Q: The target is Cu-Zn superoxide dismutase from Gemmatimonadota, with this sequence: MNTPLAAALALVALPLTLAAQGPGPRLTSALIDTAGNRIGQVTASEDAGGALLQVLVNGLTPGQHGMHLHAGAKCEPPAFTTAQGHFNPTGKKHGHKNPEGAHVGDLPNLTVMADGTGRAQLHVDGWLLRAGEKSVGAPGTALVIHAGPDDDATDPSGNSGARLACAVISVAPAE

The starting binder is this nanobody: DVQLQASGGGSVQAGGSLRLSCVASQNILDFYEMGWYRQVPGSQRERVALITTFGINYAGSVEGRFTISRDNAKNSIYLQMNNLKPEDSAVYYCRAALDNQYWGQGTQVTVSS

Backbone model:
């Protein structure tokens, strides 16, 4: 006697946002200049809605400096070419003032004060540090500070000039 | 100075296939955002496909039909275009971007109904 079992309940497992999550991944990384000297640090920490980014740097010229995540998690002085271009998993153009922008990695300018100190604290909605789709932390990215201001519109880099400082943003093992 | 040389355009019937190639003058594929764009007269260039070390992005109108790929040993990117439609007729340009951008000369693709 065959007993047909009533339909397998395909519980589509709802994507349960299970659990009170503890703090997500966090990192601290050295900002190095074009000579390879440490001139500051970046701290990034994931929360429920994105990531908190904290930047501290010294020894830059006063004024506005372009600041972005770049797609490559490697800071090779002096040019930091190994950091690649801006992190752009969505295939957009540079800049929030660009109708076809912005890159996921596009950030506000860093203001450097008269004493050469730059500080920023930013919450970036939707950033994921842990492994996952379009993650900024796995396999990783690099935070780059540029010589001049980002015009927030001109593809590919906002005319922000040469790369002055670089920090690896990665929660993955090195290499 | 990056120079890009695009080739592989031509005329095909609707439903046909073409493969575009773009050769870079330097070993840049590991560092640059590489891609294909297309332009019809009177319009701006539109993104077709981008490829980086992070991943690949397609325009919605070509997804599932076009495939971008690269060969670092040959300093080349490719665009395999399958199931071509008359709407795909355009001049196709390859692009390399880092701090600046560089464009290849276009290659014409013509798809007849």
């Amino acid at each position: 006697m065959n007993t047909p079992l009533a339909a397998a309940l395909a519980l589509v497992a709802l994507p349960l946002t299970l659990a009170a999550q503890g703090p997500g991944p966090r990192l601290t990384s050295a900002l190095i200049d074009t000579a390879g000297n440490r001139i500051g640090q970046v701290t990034a920490s994931e929360d429920a809605g994105g990531a908190l980014l904290q930047v501290l740097v010294n020894g830059l010229t006063p004024g506005q400096h372009g600041m972005h995540l770049h797609a490559g998690a490697k800071c090779e002085p002096p040019a930091f070419t190994t950091a690649q271009g801006h992190f752009n998993p969505t295939g957009k153009k540079h800049g929030h003032k660009n109708p076809e922008g912005a890159h996921v990695g596009d950030l506000p300018n860093l203001t450097v004060m008269a004493d050469g100190t730059g500080r920023a604290q930013l919450h970036v909605d939707g950033w994921l540090l842990r492994a996952g789709e379009k993650s900024v932390g796995a396999p990783g990215t690099a935070l780059v500070i540029h010589a001049g201001p980002d015009d927030d519109a001109t593809d590919p880099s906002g005319n922000s000039g040469a790369r002055l400082a670089c920090a690896v943003i990665s929660v993955a093992p090195a290499e | 100075d990056v120079q890009l040389q695009a080739s592989g355009g031509g005329s095909v019937q609707a439903g046909g296939s073409l493969r575009l190639s773009c050769v870079a003058s330097q070993n840049i594929l590991d560092f640059y955002e590489m891609g294909w764009y297309r332009q019809v007269p009177g319009s701006q260039r539109e993104r077709v496909a981008l490829i980086t070390t992070f991943g690949i992005n397609y325009a919605g109108s070509v997804e599932g039909r076009f495939t971008i790929s690269r060969d670092n040993a040959k300093n080349s990117i490719y665009l395999q275009m399958n199931n071509l439609k008359p709407e795909d007729s355009a001049v196709y340009y390859c692009r390399a971007a880092l701090d600046n951008q560089y464009w290849g000369q276009g290659t014409q693709v013509t798809v007849s109904s």

A: All structures and binding outcomes discussed here are computed predictions, not measurements.

Q: Is the binder mutation L98E neutral as far as binding goes?

A: No, it's predicted to be highly detrimental. Leu98, in CDR3, rests against the target's Gln84, and with glutamate there the binder has no reliable placement. A negative charge may be a poor substitute for that nonpolar contact. The starting design remains the parent sequence, on which variants are built.

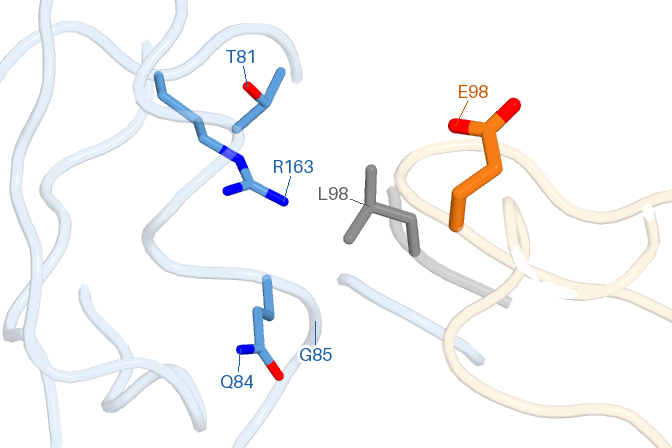
L98E is shown near target Thr81, Gln84, Gly85 and Arg163, with the old side chain gray, the new one orange and target residues blue. In every panel, a dashed line is a polar contact in that particular model; the text goes by what most predictions agree on, which may be fewer bonds.

Q: Would you expect L98F to help this binder engage the target?

A: No, it's expected to hinder engagement severely. Phenylalanine is nonpolar too, yet leucine's contact with target Gln84 gives way to an uncertain complex. Shape probably matters, and a rigid ring may not fit where leucine does.

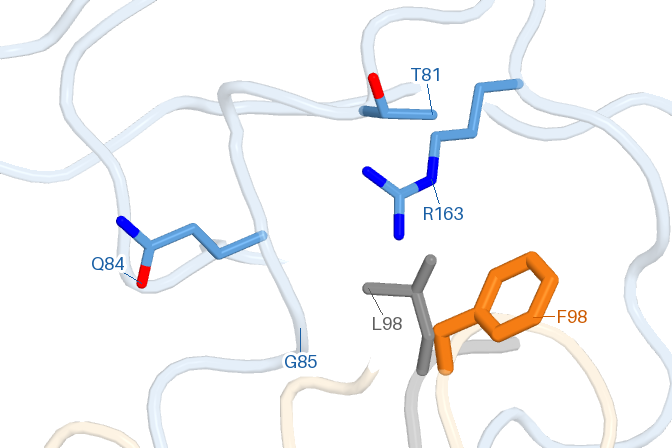
L98F is shown beside target Thr81, Gln84, Gly85 and Arg163.

Q: Can I order F31S with R95N without worrying about losing binding?

A: No, predicted binding drops sharply. In the parent sequence, Phe31 in CDR1 lies against target Thr81 and Thr82, and Arg95 in CDR3 forms a salt bridge with target Asp155. The variant gives up both the ring and the charge, and finds no convincing position. Either mutation could be responsible.

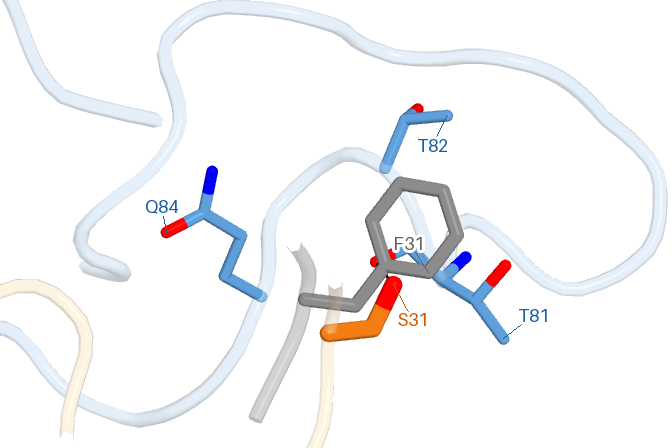
F31S is shown with target Thr81, Thr82 and Gln84.

Q: What's the effect of T53N plus D99H on binding?

A: Negative, and strongly so in the prediction. Thr53 in CDR2 touches and hydrogen-bonds to target Gln84. Asp99 in CDR3 bonds through its backbone to target Ser157 and pairs with target Arg163. Mostly uncharged histidine is unlikely to replace that salt bridge, but the variant's placement is uncertain and the two effects can't be separated.

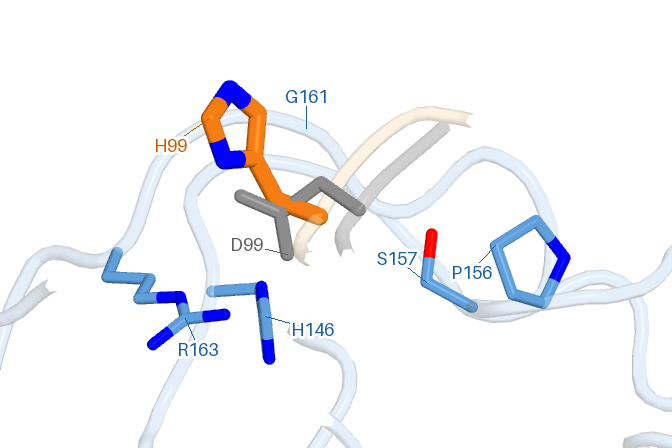
D99H is shown among target His146, Pro156, Ser157 and Arg163.

Q: Is R95E a neutral change for binding?

A: No, it's computed to be detrimental. The binder's salt bridge to target Asp155 depends on a positive charge, and glutamate would presumably repel that aspartate. No dependable bound arrangement emerges.

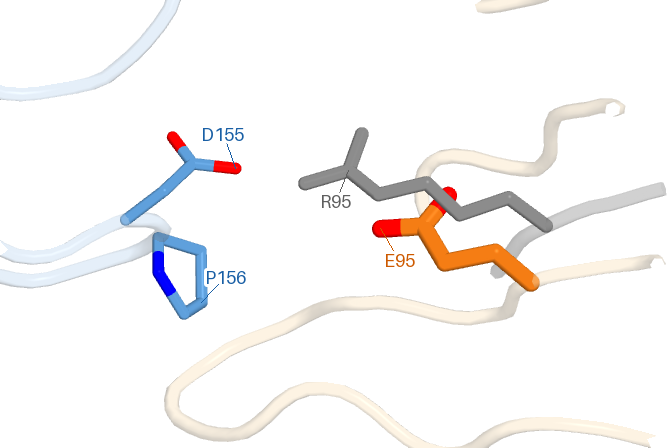
R95E is shown next to target Asp155 and Pro156.

Q: Would you expect F31R with T53S to help engagement?

A: Yes, the pair is predicted to help. Arg31 keeps the contact with target Thr81 and adds a hydrogen bond to it, though the Thr82 contact goes. Ser53 retains the hydrogen bond to target Gln84 with less packing, and binder Leu98 now reaches target Thr81. Polar side chains may suit this polar patch, but neither mutation can take the credit alone. Both enter the parent sequence.

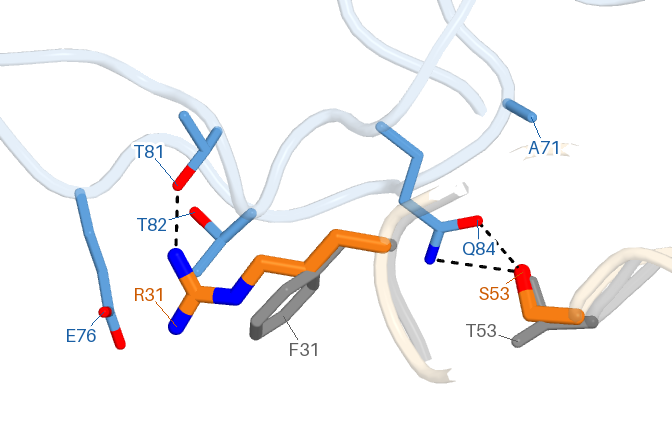
F31R and T53S are shown with target Ala71, Glu76, Thr81, Thr82 and Gln84.

Q: Can I order L98T without risking binding?

A: No, binding is predicted to drop. Leu98 now nestles against target Thr81, Gln84 and Arg163. Threonine trades that packing for a hydrogen bond to Arg163, which apparently doesn't make up for it.

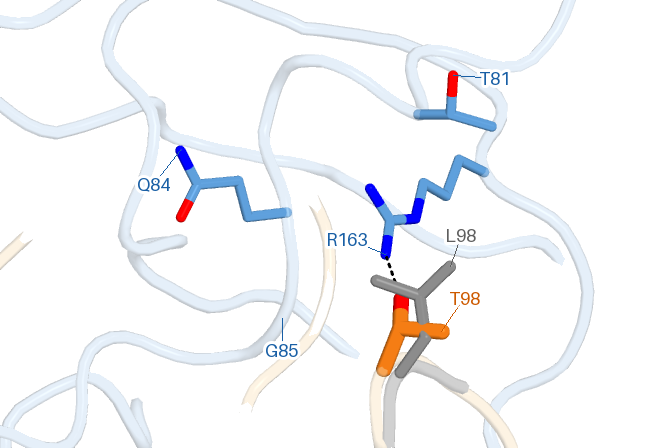
L98T is shown near target Thr81, Gln84, Gly85 and Arg163.

Q: What do R31S and Q101F together do to binding?

A: The predicted effect is negative, by a wide margin. Ser31 still touches target Thr81 and bonds to its backbone, while Phe101 in CDR3 extends glutamine's contact with target Pro156 to Asp155. Elsewhere, however, binder Glu33 loses its hydrogen bond to target Asn88, and framework Arg47 loses its hold on target Gly91. Those losses may outweigh the local gains.

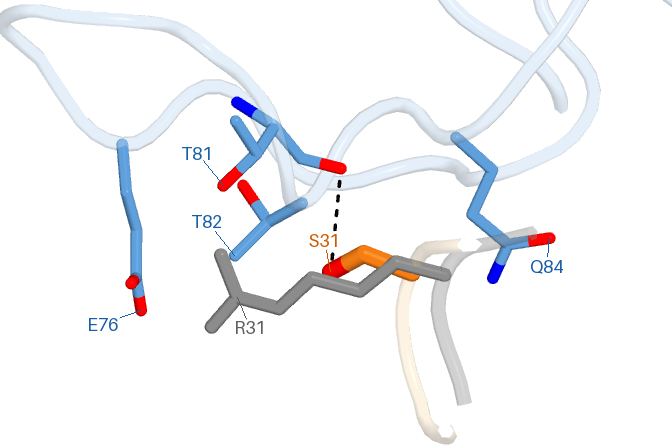
R31S is shown with target Glu76, Thr81, Thr82 and Gln84.

Q: Is R95I with N100F neutral as far as binding goes?

A: No, it's modelled as very detrimental. Isoleucine can't form Arg95's salt bridge to target Asp155, while Asn100 in CDR3 only grazes target Pro156. The variant can't be placed reliably. Losing the bridge is a plausible cause, in line with R95E, though the added ring may contribute.

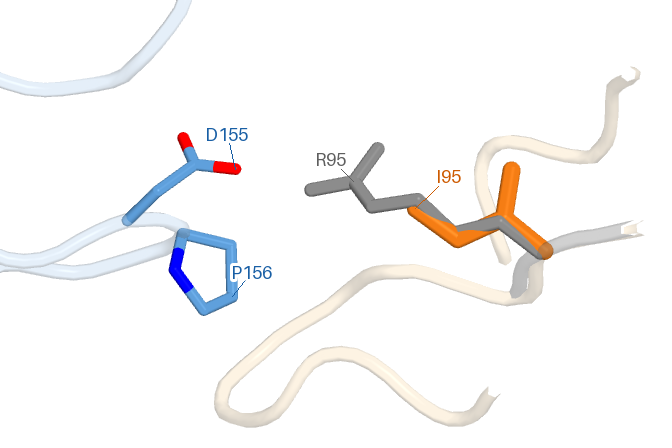
R95I is shown near target Asp155 and Pro156, with the variant laid onto the pose of the parent sequence.

Q: Would you expect F54R to help the binder engage?

A: Yes, it's expected to help. Phe54 in CDR2 sits against target Phe87 and Pro89. Arginine keeps the Phe87 contact, exchanges Pro89 for Pro139, and hydrogen-bonds to the backbone of target Ala71 and Gly140. Its long stem seems to preserve packing while its tip makes bonds that phenylalanine can't. Binder Arg47 loses its packing against target Gly91, but F54R joins the parent sequence.

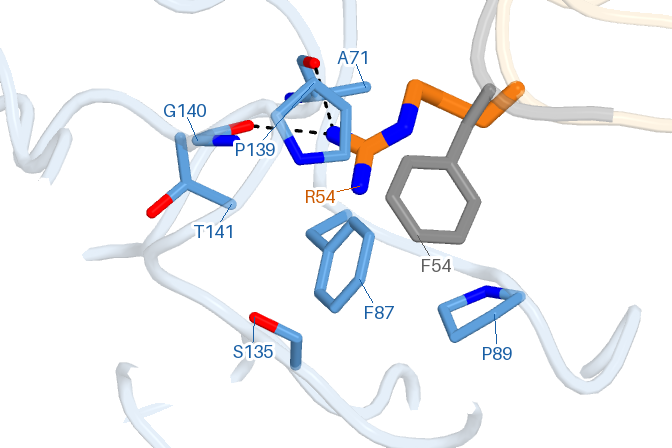
F54R is shown among target Ala71, Phe87, Pro89, Pro139 and Gly140.

Q: Can I order S53L without worrying about binding?

A: No, predicted binding falls steeply. Leucine still touches target Gln84 but can't make serine's hydrogen bond to it. The missing hydroxyl, the extra bulk or both may be to blame.

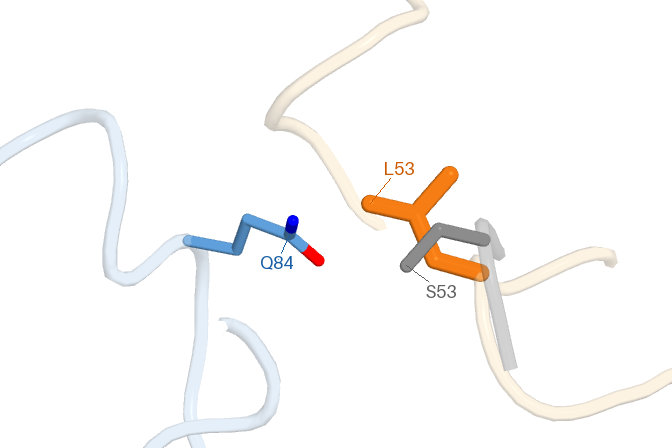
S53L is shown beside target Gln84.

Q: What's the effect of N100Q?

A: Neutral, according to the prediction. Both amide side chains merely brush target Pro156, so the extra length seems to offer little. The parent sequence keeps Asn100.

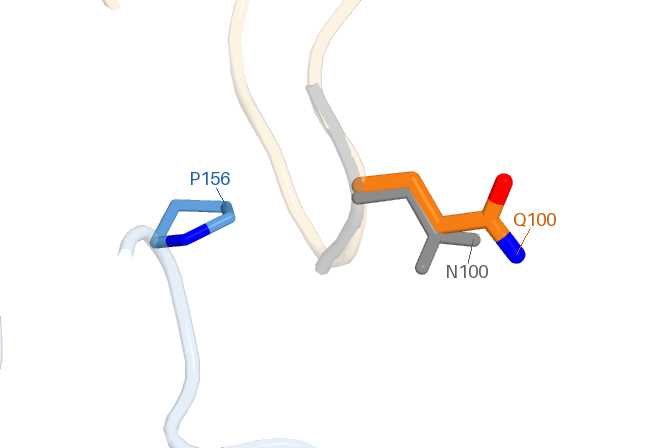
N100Q is shown beside target Pro156.

Q: Is D30Y combined with L98T a neutral change?

A: No, it's predicted to be detrimental. Position 30 in CDR1 hardly meets target Gln84 with either side chain. Thr98 touches target Gly85 in place of leucine's Thr81, Gln84 and Arg163. CDR2 contacts also shift: binder Thr52 gains target Asn88 and Arg54 gains target Pro89 and Ser135, but Ser53, Arg54 and Asn57 lose their hydrogen bonds to target Gln84, Ala71 and Pro89, respectively. L98T is unfavorable alone, and D30Y doesn't rescue it.

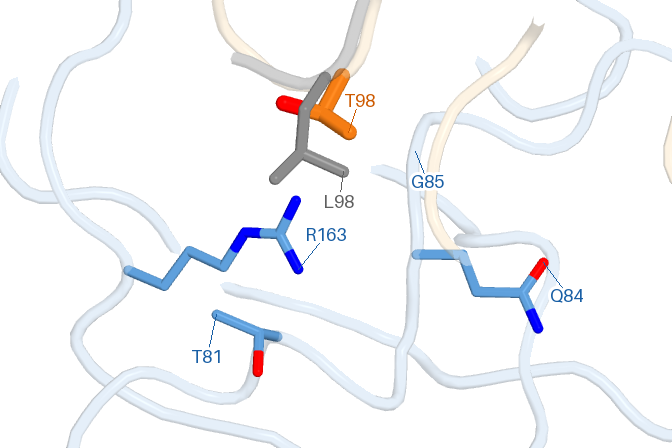
L98T is shown with target Thr81, Gln84, Gly85 and Arg163.

Q: Would you expect R54A to help engagement?

A: No, it's expected to hinder it. Alanine touches target Phe87 but gives up Pro139 and the backbone bonds to Ala71 and Gly140. Binder Ser53 picks up a bond to target Ala71, and Arg47 regains its packing against target Gly91, yet these seem a poor substitute for arginine's reach.

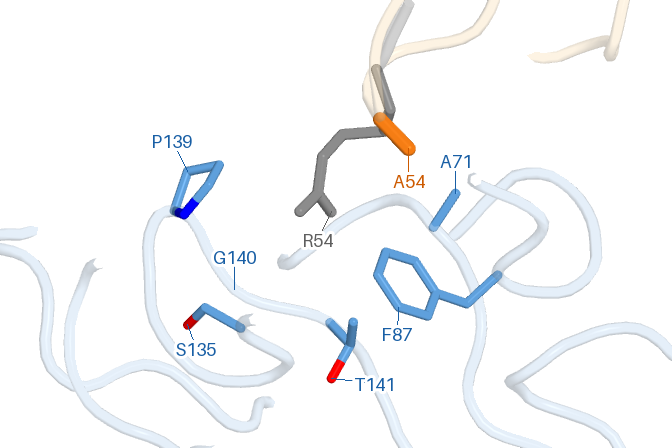
R54A is shown among target Ala71, Phe87, Pro139 and Gly140.

Q: Can I order S53T without losing binding?

A: Yes, binding is predicted to hold steady. Both small hydroxyl side chains hydrogen-bond to target Gln84. This hints that F31R drives the gain it shares with T53S, although Arg54 now makes the setting different. Ser53 stays.

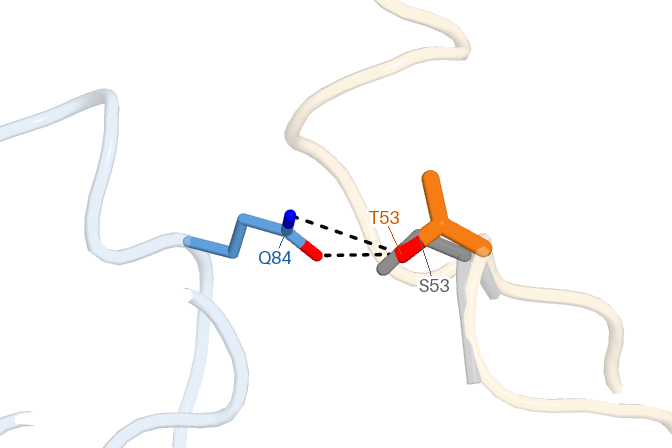
S53T is shown next to target Gln84.

Q: What's the effect of N57R?

A: Neutral, as modelled. Asn57 in CDR2 bonds to the backbone of target Pro89 and lies against Gly91. Arginine keeps the bond, shifts its packing to target Thr90 and forms a salt bridge with target Glu133. Binder Arg54 gains contacts with target Pro89 and Glu133 but loses its Ala71 bond, and binder Ser53 loses its bond to Gln84. Gains and losses appear to cancel, and Asn57 stays.

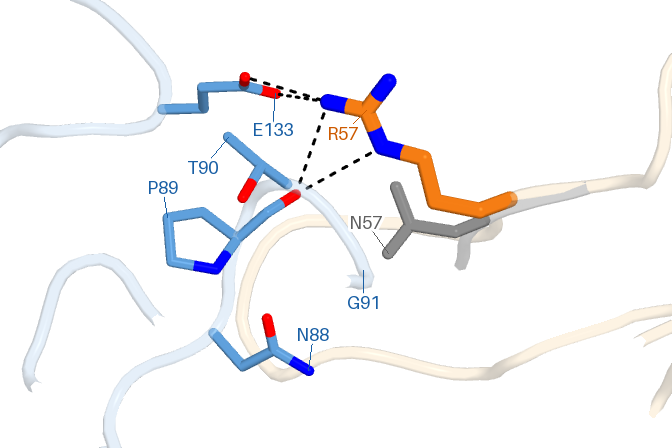
N57R is shown with target Pro89, Thr90, Gly91 and Glu133.

Q: Is N57A with L98V neutral for binding?

A: No, it's computed to be severely detrimental. Ala57 makes no lasting contact where asparagine meets target Pro89 and Gly91. Val98 keeps target Gln84 but loses Thr81 and Arg163. Binder Arg54 adds a bond to the backbone of target Pro139, but shortening both side chains probably sacrifices too much of the interface.

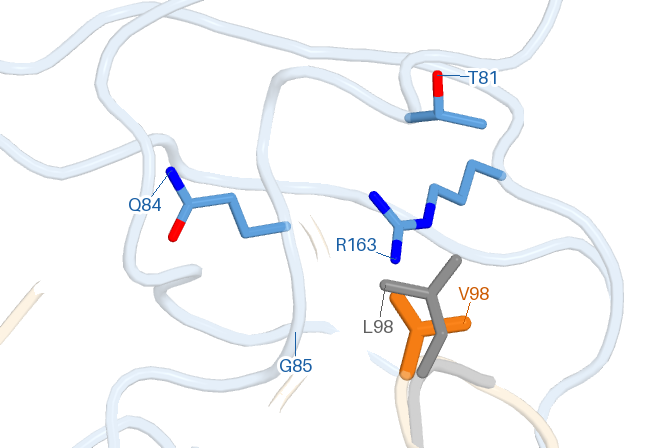
L98V is shown near target Thr81, Gln84, Gly85 and Arg163.

Q: Would you expect R31T to help this binder engage the target?

A: No, predicted engagement is about the same. Threonine loses arginine's hydrogen bond to target Thr81 but rests against both Thr81 and Gln84, so neither that bond nor the positive charge seems essential. The parent sequence keeps Arg31.

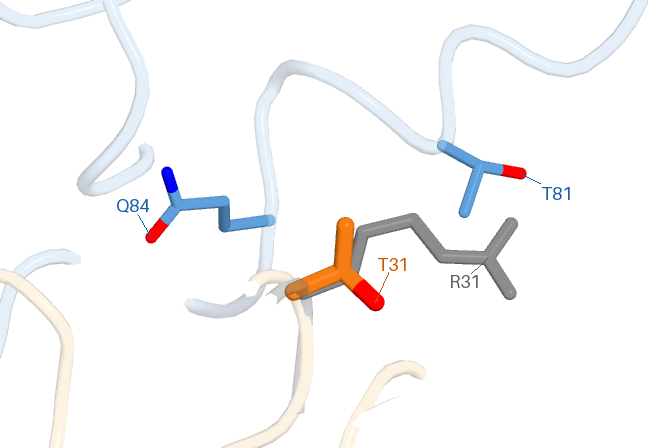
R31T is shown beside target Thr81 and Gln84.

Q: Which design comes out best overall?

A: The one carrying F31R, T53S and F54R, which is predicted to bind far better than the starting design: DVQLQASGGGSVQAGGSLRLSCVASQNILDRYEMGWYRQVPGSQRERVALITSRGINYAGSVEGRFTISRDNAKNSIYLQMNNLKPEDSAVYYCRAALDNQYWGQGTQVTVSS

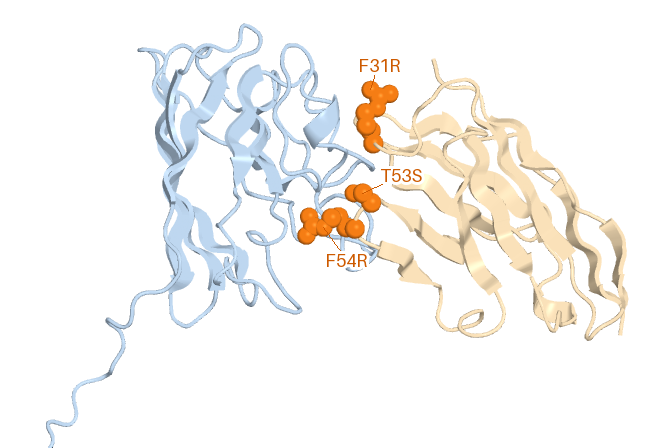
The whole final complex is shown with the target pale blue, the binder pale orange and the side chains changed by F31R, T53S and F54R as orange spheres.

Q: What does this target want from a binder?

A: In CDR3, the predictions favor complementary charges, with binder Arg95 facing target Asp155 and binder Asp99 facing target Arg163, although Asp99 is changed only alongside another mutation. They favor leucine at 98, against target Thr81, Gln84 and Arg163, while binder Ala97 and Gln101 cover target Pro156.

In CDR2, they favor a small hydroxyl side chain at 53 for target Gln84, and arginine at 54 to lie along target Phe87 and reach the backbone of Ala71 and Gly140. Binder Glu33 and Leu50, never varied, meet target Asn88 and Gly91, respectively. There is latitude for arginine or threonine at 31, asparagine or arginine at 57, and either amide at 100.

The predictions argue against reversing the charge at 95, putting glutamate, phenylalanine or threonine at 98, placing leucine at 53, or trimming 54 to alanine. They also suggest that a new contact is worth little when established ones are lost elsewhere.